# Editing a nanobody against a Frankia acyl carrier protein

The binder covers a largely helical surface of an acyl carrier protein from an unclassified Frankia. Exposed isoleucines and valines lie here among acidic side chains, next to a loop with accessible backbone. All structures and outcomes below are computational predictions, untested by experiment.

Target sequence, possibly one domain of the protein: MSDNSAPDIIEALAAEYSRIKGVRRDLRASDRIVEDLRIDSISAIEMLVRVEELLGISIVADPRIAGLSTIGDILELVAVIRSGAEPTAERTA

Starting nanobody: QVQLVESGGGSVQPGGSLRLSCVVSGYTSSVSAYGWFRQVPGKGLEWVSGIEVDDDRTYYADSVKGRFTISQDNAKNTVYLQMNSLKPEDTAMYYCAAFGDIIGGRLPKLYWGKGTQVTVSS

Predicted starting complex, target first:
Amino acid sequence: MSDNSAPDIIEALAAEYSRIKGVRRDLRASDRIVEDLRIDSISAIEMLVRVEELLGISIVADPRIAGLSTIGDILELVAVIRSGAEPTAERTA
Amino acid sequence: QVQLVESGGGSVQPGGSLRLSCVVSGYTSSVSAYGWFRQVPGKGLEWVSGIEVDDDRTYYADSVKGRFTISQDNAKNTVYLQMNSLKPEDTAMYYCAAFGDIIGGRLPKLYWGKGTQVTVSS
């Protein structure tokens, strides 16, 4: 899929969550990665890698992943990467 | 800051073994976990394995379970990836990464090495 929407990304994250935790849980943008989902840093990175594979963009190496706390934060970063990535010439700082 | 240097890559035949090393330096007290990742040219990163510094809890991608073993030697500030029963699809550039603590429920900064090449072919 060349243009996955936020619901598609959440569904992919939920699938990976289920594989990691062994339980099915709907994910909401407001869900906190640590406090609500009980995901450690390694597992969170694994989930981000799966989103990276789905979308064909570079997420895990992006330094802005530092500080993310909710599923919604992930969606926002992904949106910024996809939309602000380039194409029109530059965006000064 | 944290610096990572991988070594131990090389060429092997299918079924062979390699042991990767990652020497870690800098502010290592800030590191709570390490991971190994790999990348085939033209594809995205793939997570391979991880280890927690404090309790040695280990994690593996399904594609490598039973064949790869991650370990650490804190006295040497070194992380290892023992790779057995290697297959052509394991061919990739392998990267070591270090993860800081989760603070305030927020994901940490990642630090990356430059990678070491593993090639599995007959």

Numbering runs sequentially along each chain, and residues are the binder's unless marked as the target's. Initially, framework residues Phe37, Leu45, Trp47 and Trp112 meet a patch comprising the target's Ile42, Ile45, Glu46, Val49 and Val60. CDR2 faces target Asp40, while CDR3 reaches target Gly67 and Leu68. Each variant is built on and compared with the best design so far, called the reference.

## Serine 29 to phenylalanine, phenylalanine 99 to isoleucine

The prediction is that these edits strengthen binding, and both are carried forward. In CDR3, Phe99 rests on target Ile42 and Ile45, whereas the smaller Ile99 only grazes them and Ser41. Position 29 in CDR1 makes no lasting contact either way, and Asp62 loses its salt bridge to target Arg19. The contacts do not explain the gain.

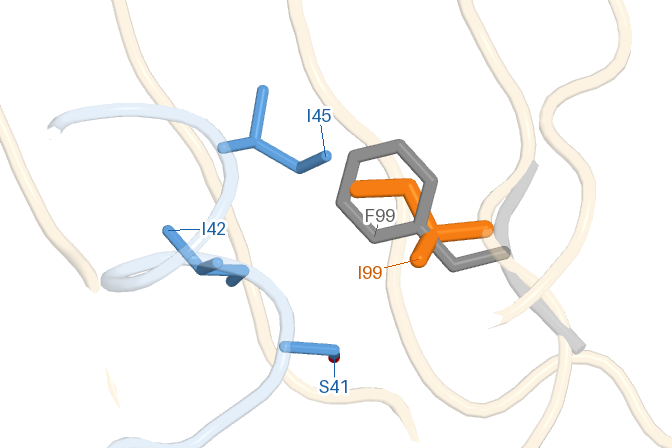
Phenylalanine 99 to isoleucine beside target Ser41, Ile42 and Ile45, with the old side chain gray, the new orange and target residues blue. The close-ups each come from a single predicted structure, whose polar contacts are dashed; only those that persist from model to model count as bonds in the text.

## Glycine 105 to valine, proline 108 to leucine

Carrying this pair, the binder is predicted to be severely impaired, with no reliable placement on the target. The original CDR3 residues only brush the target, Gly105 around Val34 and Glu35, and Pro108 around Ser41 and Ile65. Glycine permits unusual turns and proline restrains the backbone, so their role may be to shape the loop.

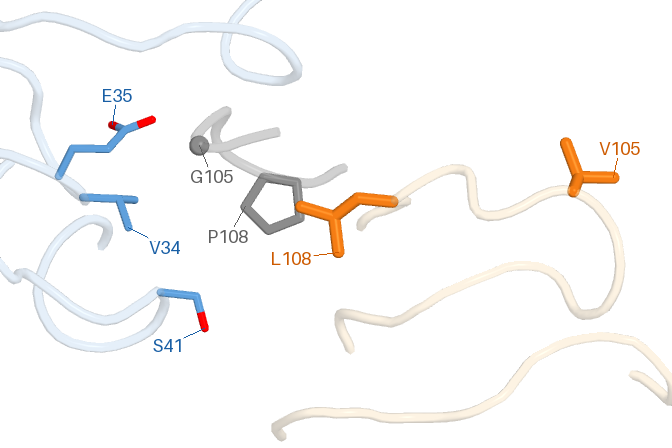
Glycine 105 to valine and proline 108 to leucine, overlaid on the earlier pose near target Val34, Glu35 and Ser41.

## Isoleucine 51 to phenylalanine, glutamate 52 to tyrosine

Introducing these CDR2 edits is expected to leave binding about the same. Glu52 places a negative charge near target Asp40; Tyr52 instead hydrogen-bonds to it and packs against it and Ile42. Position 51 stays peripheral, and Leu107 loses contact with target Ala44. The better-looking chemistry brings no net gain, so the reference stands.

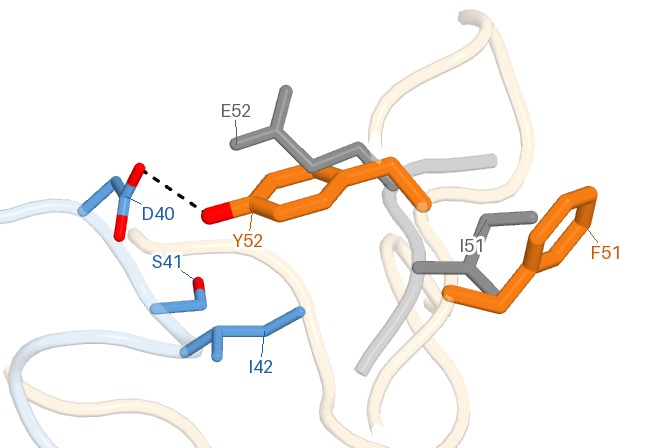
Isoleucine 51 to phenylalanine and glutamate 52 to tyrosine near target Asp40, Ser41 and Ile42.

## Glutamate 52 to arginine

The prediction is that this charge reversal leaves binding essentially unchanged. Arg52 turns the like-charge encounter with target Asp40 into a salt bridge. Charged groups give up water when they pair, which may cancel the benefit. Glu52 stays for now.

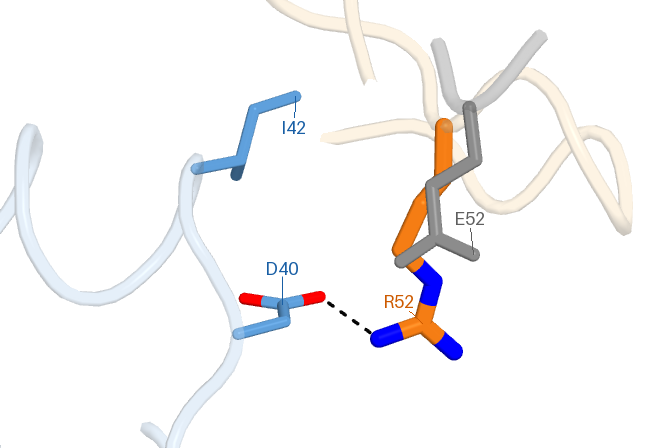
Glutamate 52 to arginine beside target Asp40 and Ile42.

## Tyrosine 59 to isoleucine, arginine 106 to lysine

With Ile59 and Lys106, the binder matches the reference in predicted binding, and neither is kept. In CDR2, Ile59 retains tyrosine's contact with target Ile42 but cannot hydrogen-bond to Asp40. Arg57 gains a salt bridge to that aspartate, perhaps compensating. In CDR3, Lys106 lies against target Gly67 as arginine does.

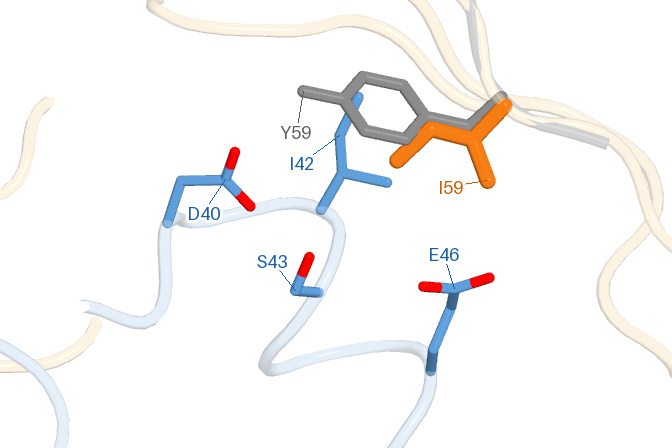
Tyrosine 59 to isoleucine among target Asp40, Ile42, Ser43 and Glu46.

## Glycine 104 to glutamine

Introducing Gln104 is expected to leave binding intact. Glycine and glutamine alike only skim target Glu35, suggesting that this CDR3 position has room for a side chain but little for it to grip. The reference is retained.

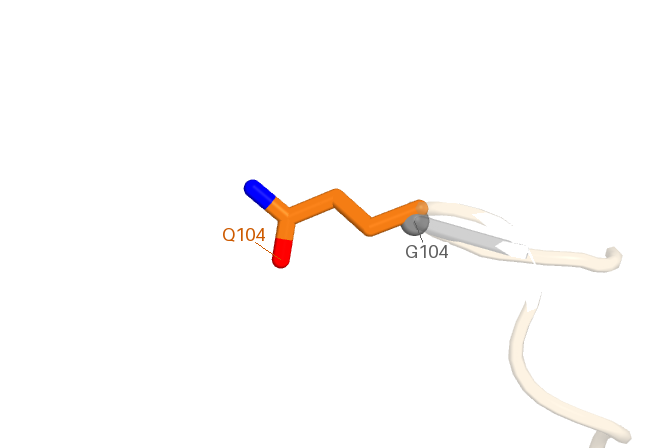
Glycine 104 to glutamine, with no target residue near enough to draw.

## Glutamate 52 to methionine

The prediction is that Met52 strengthens binding, and this variant becomes the reference. A flexible, neutral side chain now packs against target Asp40 and Ile42, although Ile102 loses contact with Asp40 and Leu107 with target Ala44. Since the tyrosine and arginine variants also remove the negative charge without a gain, methionine's particular fit probably matters.

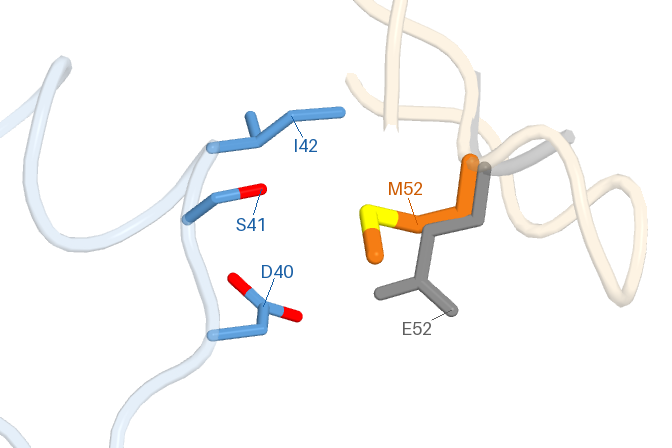
Glutamate 52 to methionine beside target Asp40, Ser41 and Ile42.

## Leucine 110 to tyrosine

Carrying Tyr110, the binder is impaired in predicted binding. Both side chains at this CDR3 position lie on target Ile45 and Ile65, and Ile99, Ile102 and Leu107 even gain contacts. The contacts leave the loss unexplained, though a large ring with a hydroxyl may suit this aliphatic patch poorly. Leu110 stays.

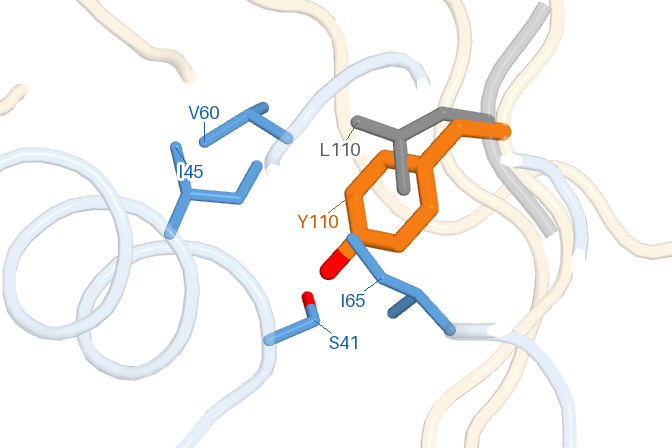
Leucine 110 to tyrosine near target Ser41, Ile45, Val60 and Ile65.

## Tyrosine 59 to serine, glycine 104 to arginine

Introducing this pair is expected to make little difference to binding, and it is not adopted. Ser59 trades tyrosine's contacts with target Asp40 and Ile42 for a hydrogen bond to Glu46. Arg104 remains only marginally in touch with target Glu35. Added packing by Trp47, Ile102 and Leu107 may offset the missing ring.

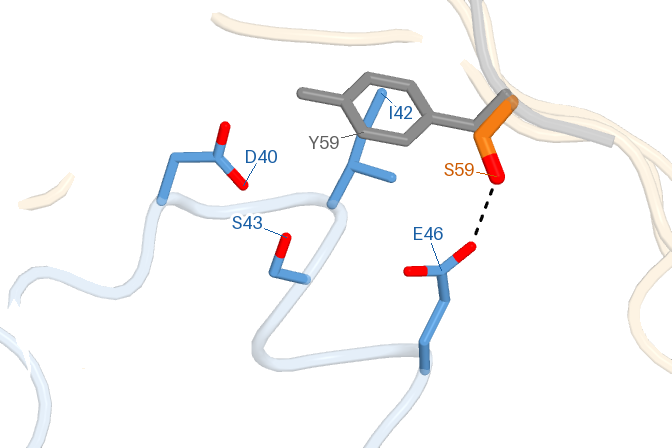
Tyrosine 59 to serine among target Asp40, Ile42, Ser43 and Glu46.

## Tyrosine 59 to tryptophan

The prediction is that Trp59 weakens binding, so it is dropped. It keeps the contact with target Ile42 and loses the hydrogen bond to Asp40. The isoleucine and serine variants lose that bond without a net penalty, so tryptophan's bulk, or the absence of compensating contacts, may be responsible.

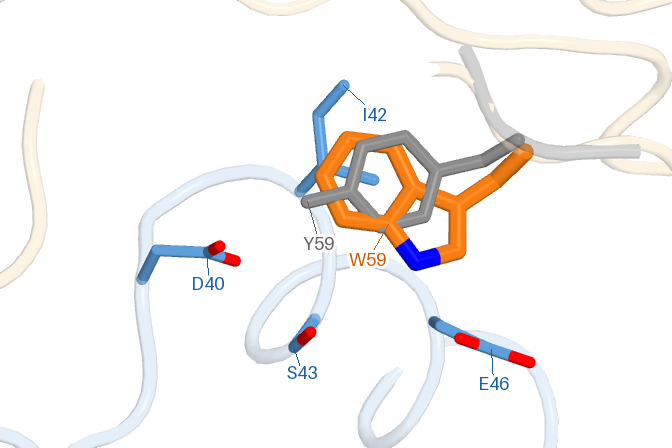
Tyrosine 59 to tryptophan among target Asp40, Ile42, Ser43 and Glu46.

## Tyrosine 34 to methionine

With Met34 in CDR1, the binder is level with the reference in predicted binding. Old and new side chains both make only glancing contact with target Ile42, so the interface probably depends little on the ring. Tyr34 remains.

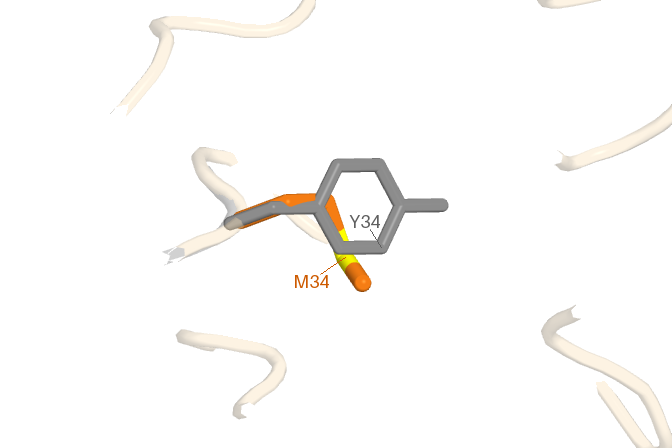
Tyrosine 34 to methionine, with no target residue within drawing range.

## Aspartate 54 to glutamate, isoleucine 99 to leucine

Introducing these conservative edits is expected to preserve binding, and the reference stands. Position 54 in CDR2 has no stable target contact with either acid. Leu99 settles against target Ser41, which Ile99 only grazes, and Leu107 regains target Ala44. However, Ser32 loses its hydrogen bond to target Ser41, so the changes may balance.

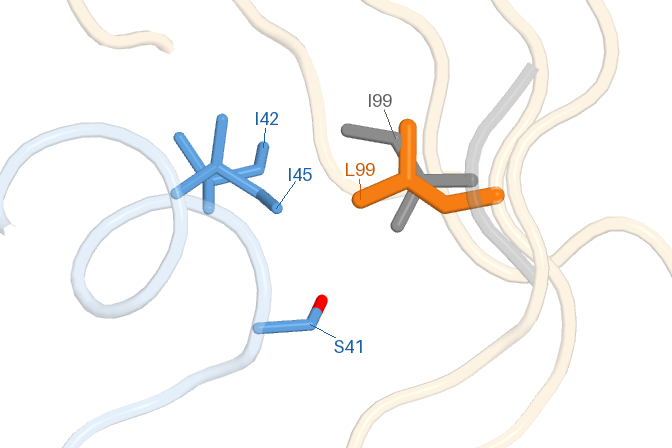
Isoleucine 99 to leucine beside target Ser41, Ile42 and Ile45.

## Serine 32 to aspartate, tyrosine 59 to histidine

The prediction is that this pair greatly weakens binding, and it is discarded. In CDR1, Asp32 loses serine's hydrogen bond to target Ser41, while His59 loses tyrosine's hold on target Asp40 and Ile42. The pose shifts: Leu107 and Pro108 gain contacts as Phe37, Ile102 and Leu110 lose some. Added negative charge near an acidic surface may contribute, but neither edit is isolated.

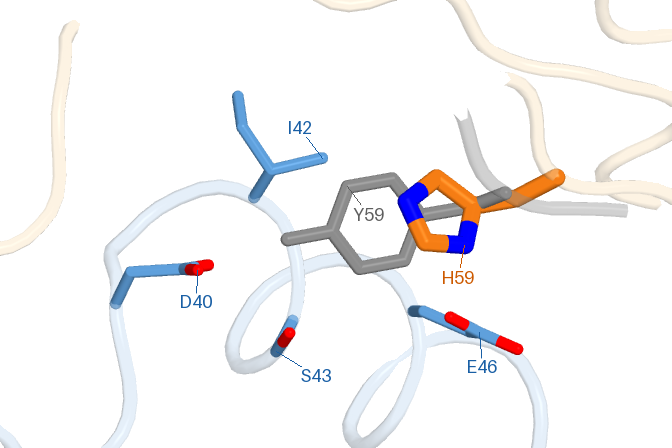
Tyrosine 59 to histidine near target Asp40, Ile42, Ser43 and Glu46.

## Isoleucine 51 to arginine, leucine 107 to proline

Carrying these edits, the binder is predicted to be badly impaired and finds no dependable pose. In the reference, Leu107 packs on target Ile33 and Leu68, and its backbone hydrogen-bonds with that of target Gly67 and Leu68. Proline lacks the amide hydrogen and could break this pairing. Ile51 hardly meets the target, but arginine there might disturb the nanobody's own packing.

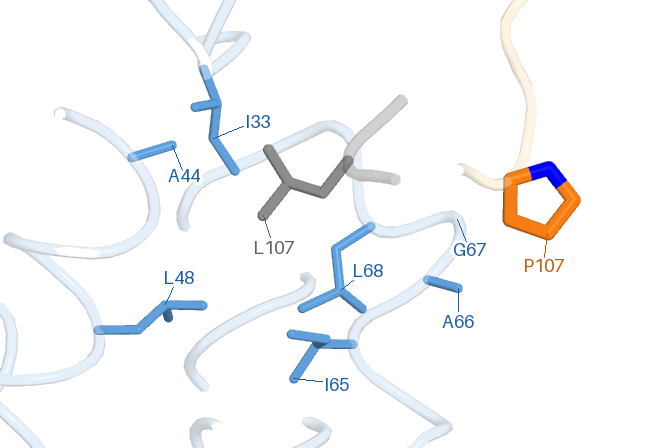
Leucine 107 to proline, overlaid on the earlier pose near target Ile33, Ala44, Gly67 and Leu68.

## Tyrosine 59 to methionine, arginine 106 to histidine

Introducing this pair is expected to lower binding sharply, so neither edit is kept. Met59 still touches target Ile42 but has no hydrogen bond to Asp40. His106 lies against target Gly67 and Ser69, without the hydrogen bond that Arg106 makes to the Gly67 backbone in this reference. Losing both polar anchors may outweigh Ile102's renewed packing on target Asp40.

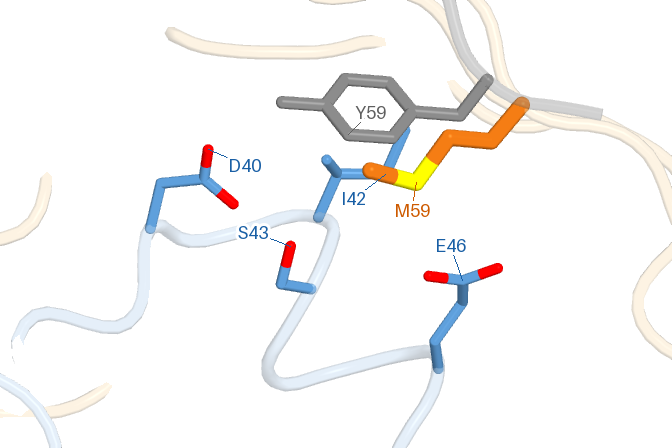
Tyrosine 59 to methionine among target Asp40, Ile42, Ser43 and Glu46.

## Arginine 106 to tyrosine, lysine 109 to valine

The prediction is that these CDR3 edits weaken binding, and they are set aside. Tyr106 covers target Gly67 and Ser69, but the hydrogen bonds to the Gly67 backbone from both Arg106 and Leu107 disappear. Position 109 only brushes target Ala66 either way. The loop's grip may loosen, and removing positive charge may also hurt against an acidic target.

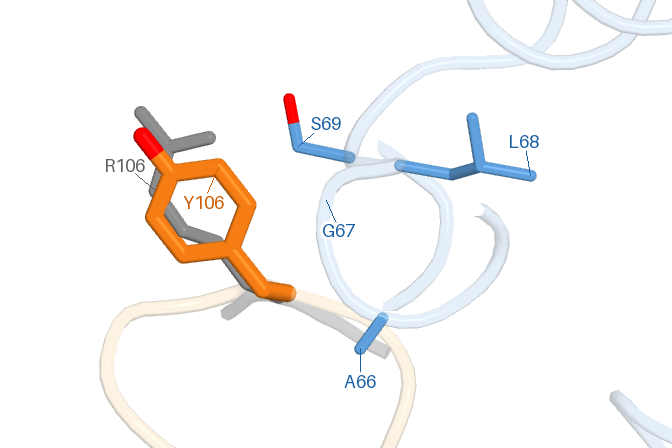
Arginine 106 to tyrosine beside target Ala66, Gly67, Leu68 and Ser69.

## Tyrosine 59 to valine, aspartate 101 to leucine

With Val59 and Leu101, the binder improves in predicted binding and becomes the reference. Val59 gives up the hydrogen bond to target Asp40 and packs against Ile42 and Glu46. Trp47, Ile102 and Leu107 gain contacts with target Ile45, Asp40 and Ala44, respectively, although the serine variant gains these too without improving. Position 101 in CDR3 has no steady contact, but loses a negative charge. Either edit could be responsible.

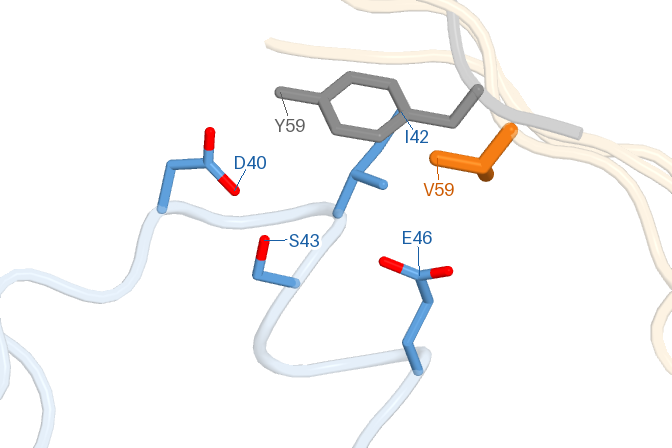
Tyrosine 59 to valine among target Asp40, Ile42, Ser43 and Glu46.

## Isoleucine 102 to asparagine, arginine 106 to isoleucine

Introducing these CDR3 edits is expected to reduce binding greatly, and the reference stands. Ile102 spans target Val34, Asp40 and Ser41, whereas polar Asn102 keeps only Val34. Ile106 touches target Gly67 but its side chain cannot donate a hydrogen bond. Trp47 and Leu107 also lose packing, suggesting a wider loosening.

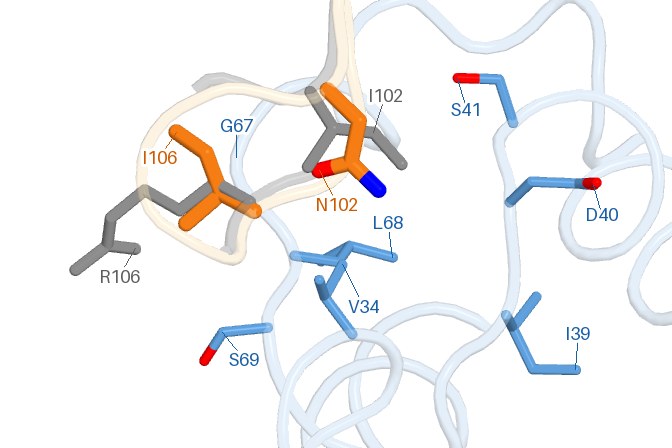
Isoleucine 102 to asparagine and arginine 106 to isoleucine near target Val34, Asp40, Ser41 and Gly67.

## Isoleucine 99 to threonine

The prediction is that Thr99 weakens binding markedly, so Ile99 stays. Smaller and more polar, threonine grazes only target Ser41, losing the light contacts with Ile42 and Ile45. Ile102 also comes away from target Ser41. Phenylalanine and leucine are both accommodated at position 99, so nonpolar bulk probably supports the loop here.

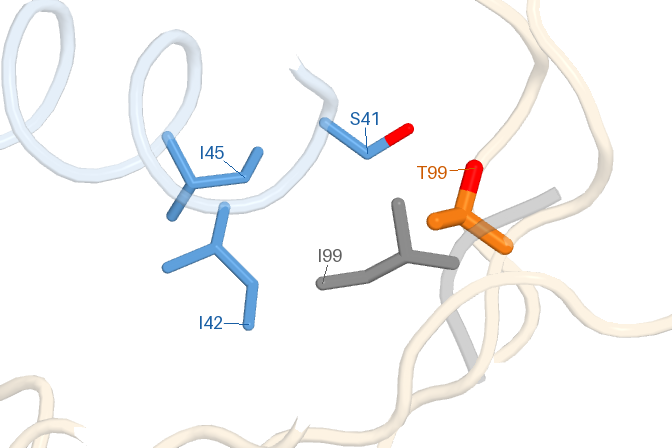
Isoleucine 99 to threonine beside target Ser41, Ile42 and Ile45.

## The resulting design

The best design carries serine 29 to phenylalanine, glutamate 52 to methionine, tyrosine 59 to valine, phenylalanine 99 to isoleucine and aspartate 101 to leucine. Its predicted binding is far better than that of the starting nanobody, and its interface is modelled with confidence.

Final sequence: QVQLVESGGGSVQPGGSLRLSCVVSGYTFSVSAYGWFRQVPGKGLEWVSGIMVDDDRTVYADSVKGRFTISQDNAKNTVYLQMNSLKPEDTAMYYCAAIGLIIGGRLPKLYWGKGTQVTVSS

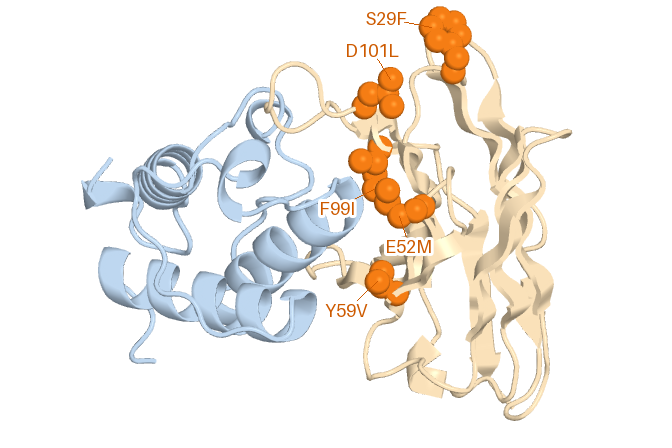
The final complex, with the target pale blue, the binder pale orange and side chains that differ from the start as orange spheres.

## What this target wants from a binder

The predictions favor moderately sized nonpolar side chains around the target's Ile42, Ile45 and Ile65: methionine at binder position 52, isoleucine or leucine at 99, and leucine at 110. Valine at 59 also suits the site, though its gain is shared with Leu101. Framework aromatics Phe37, Trp47 and Trp112 cover the adjoining patch, including target Val49 and Val60.

In CDR3, the predictions favor keeping Ile102 against target Val34, Asp40 and Ser41, and Leu107 paired with the backbone of target Gly67 and Leu68. Position 106 appears to prefer a long, positive side chain. Ser32 bonds to target Ser41 and Arg57 pairs with target Asp40, but adding a salt bridge from position 52 brings no predicted gain.

The clearest things to avoid are tryptophan at 59, tyrosine at 110 and threonine at 99. Paired edits also argue, less directly, against aspartate at 32, a polar residue at 102, and disturbing Gly105, Leu107 or Pro108.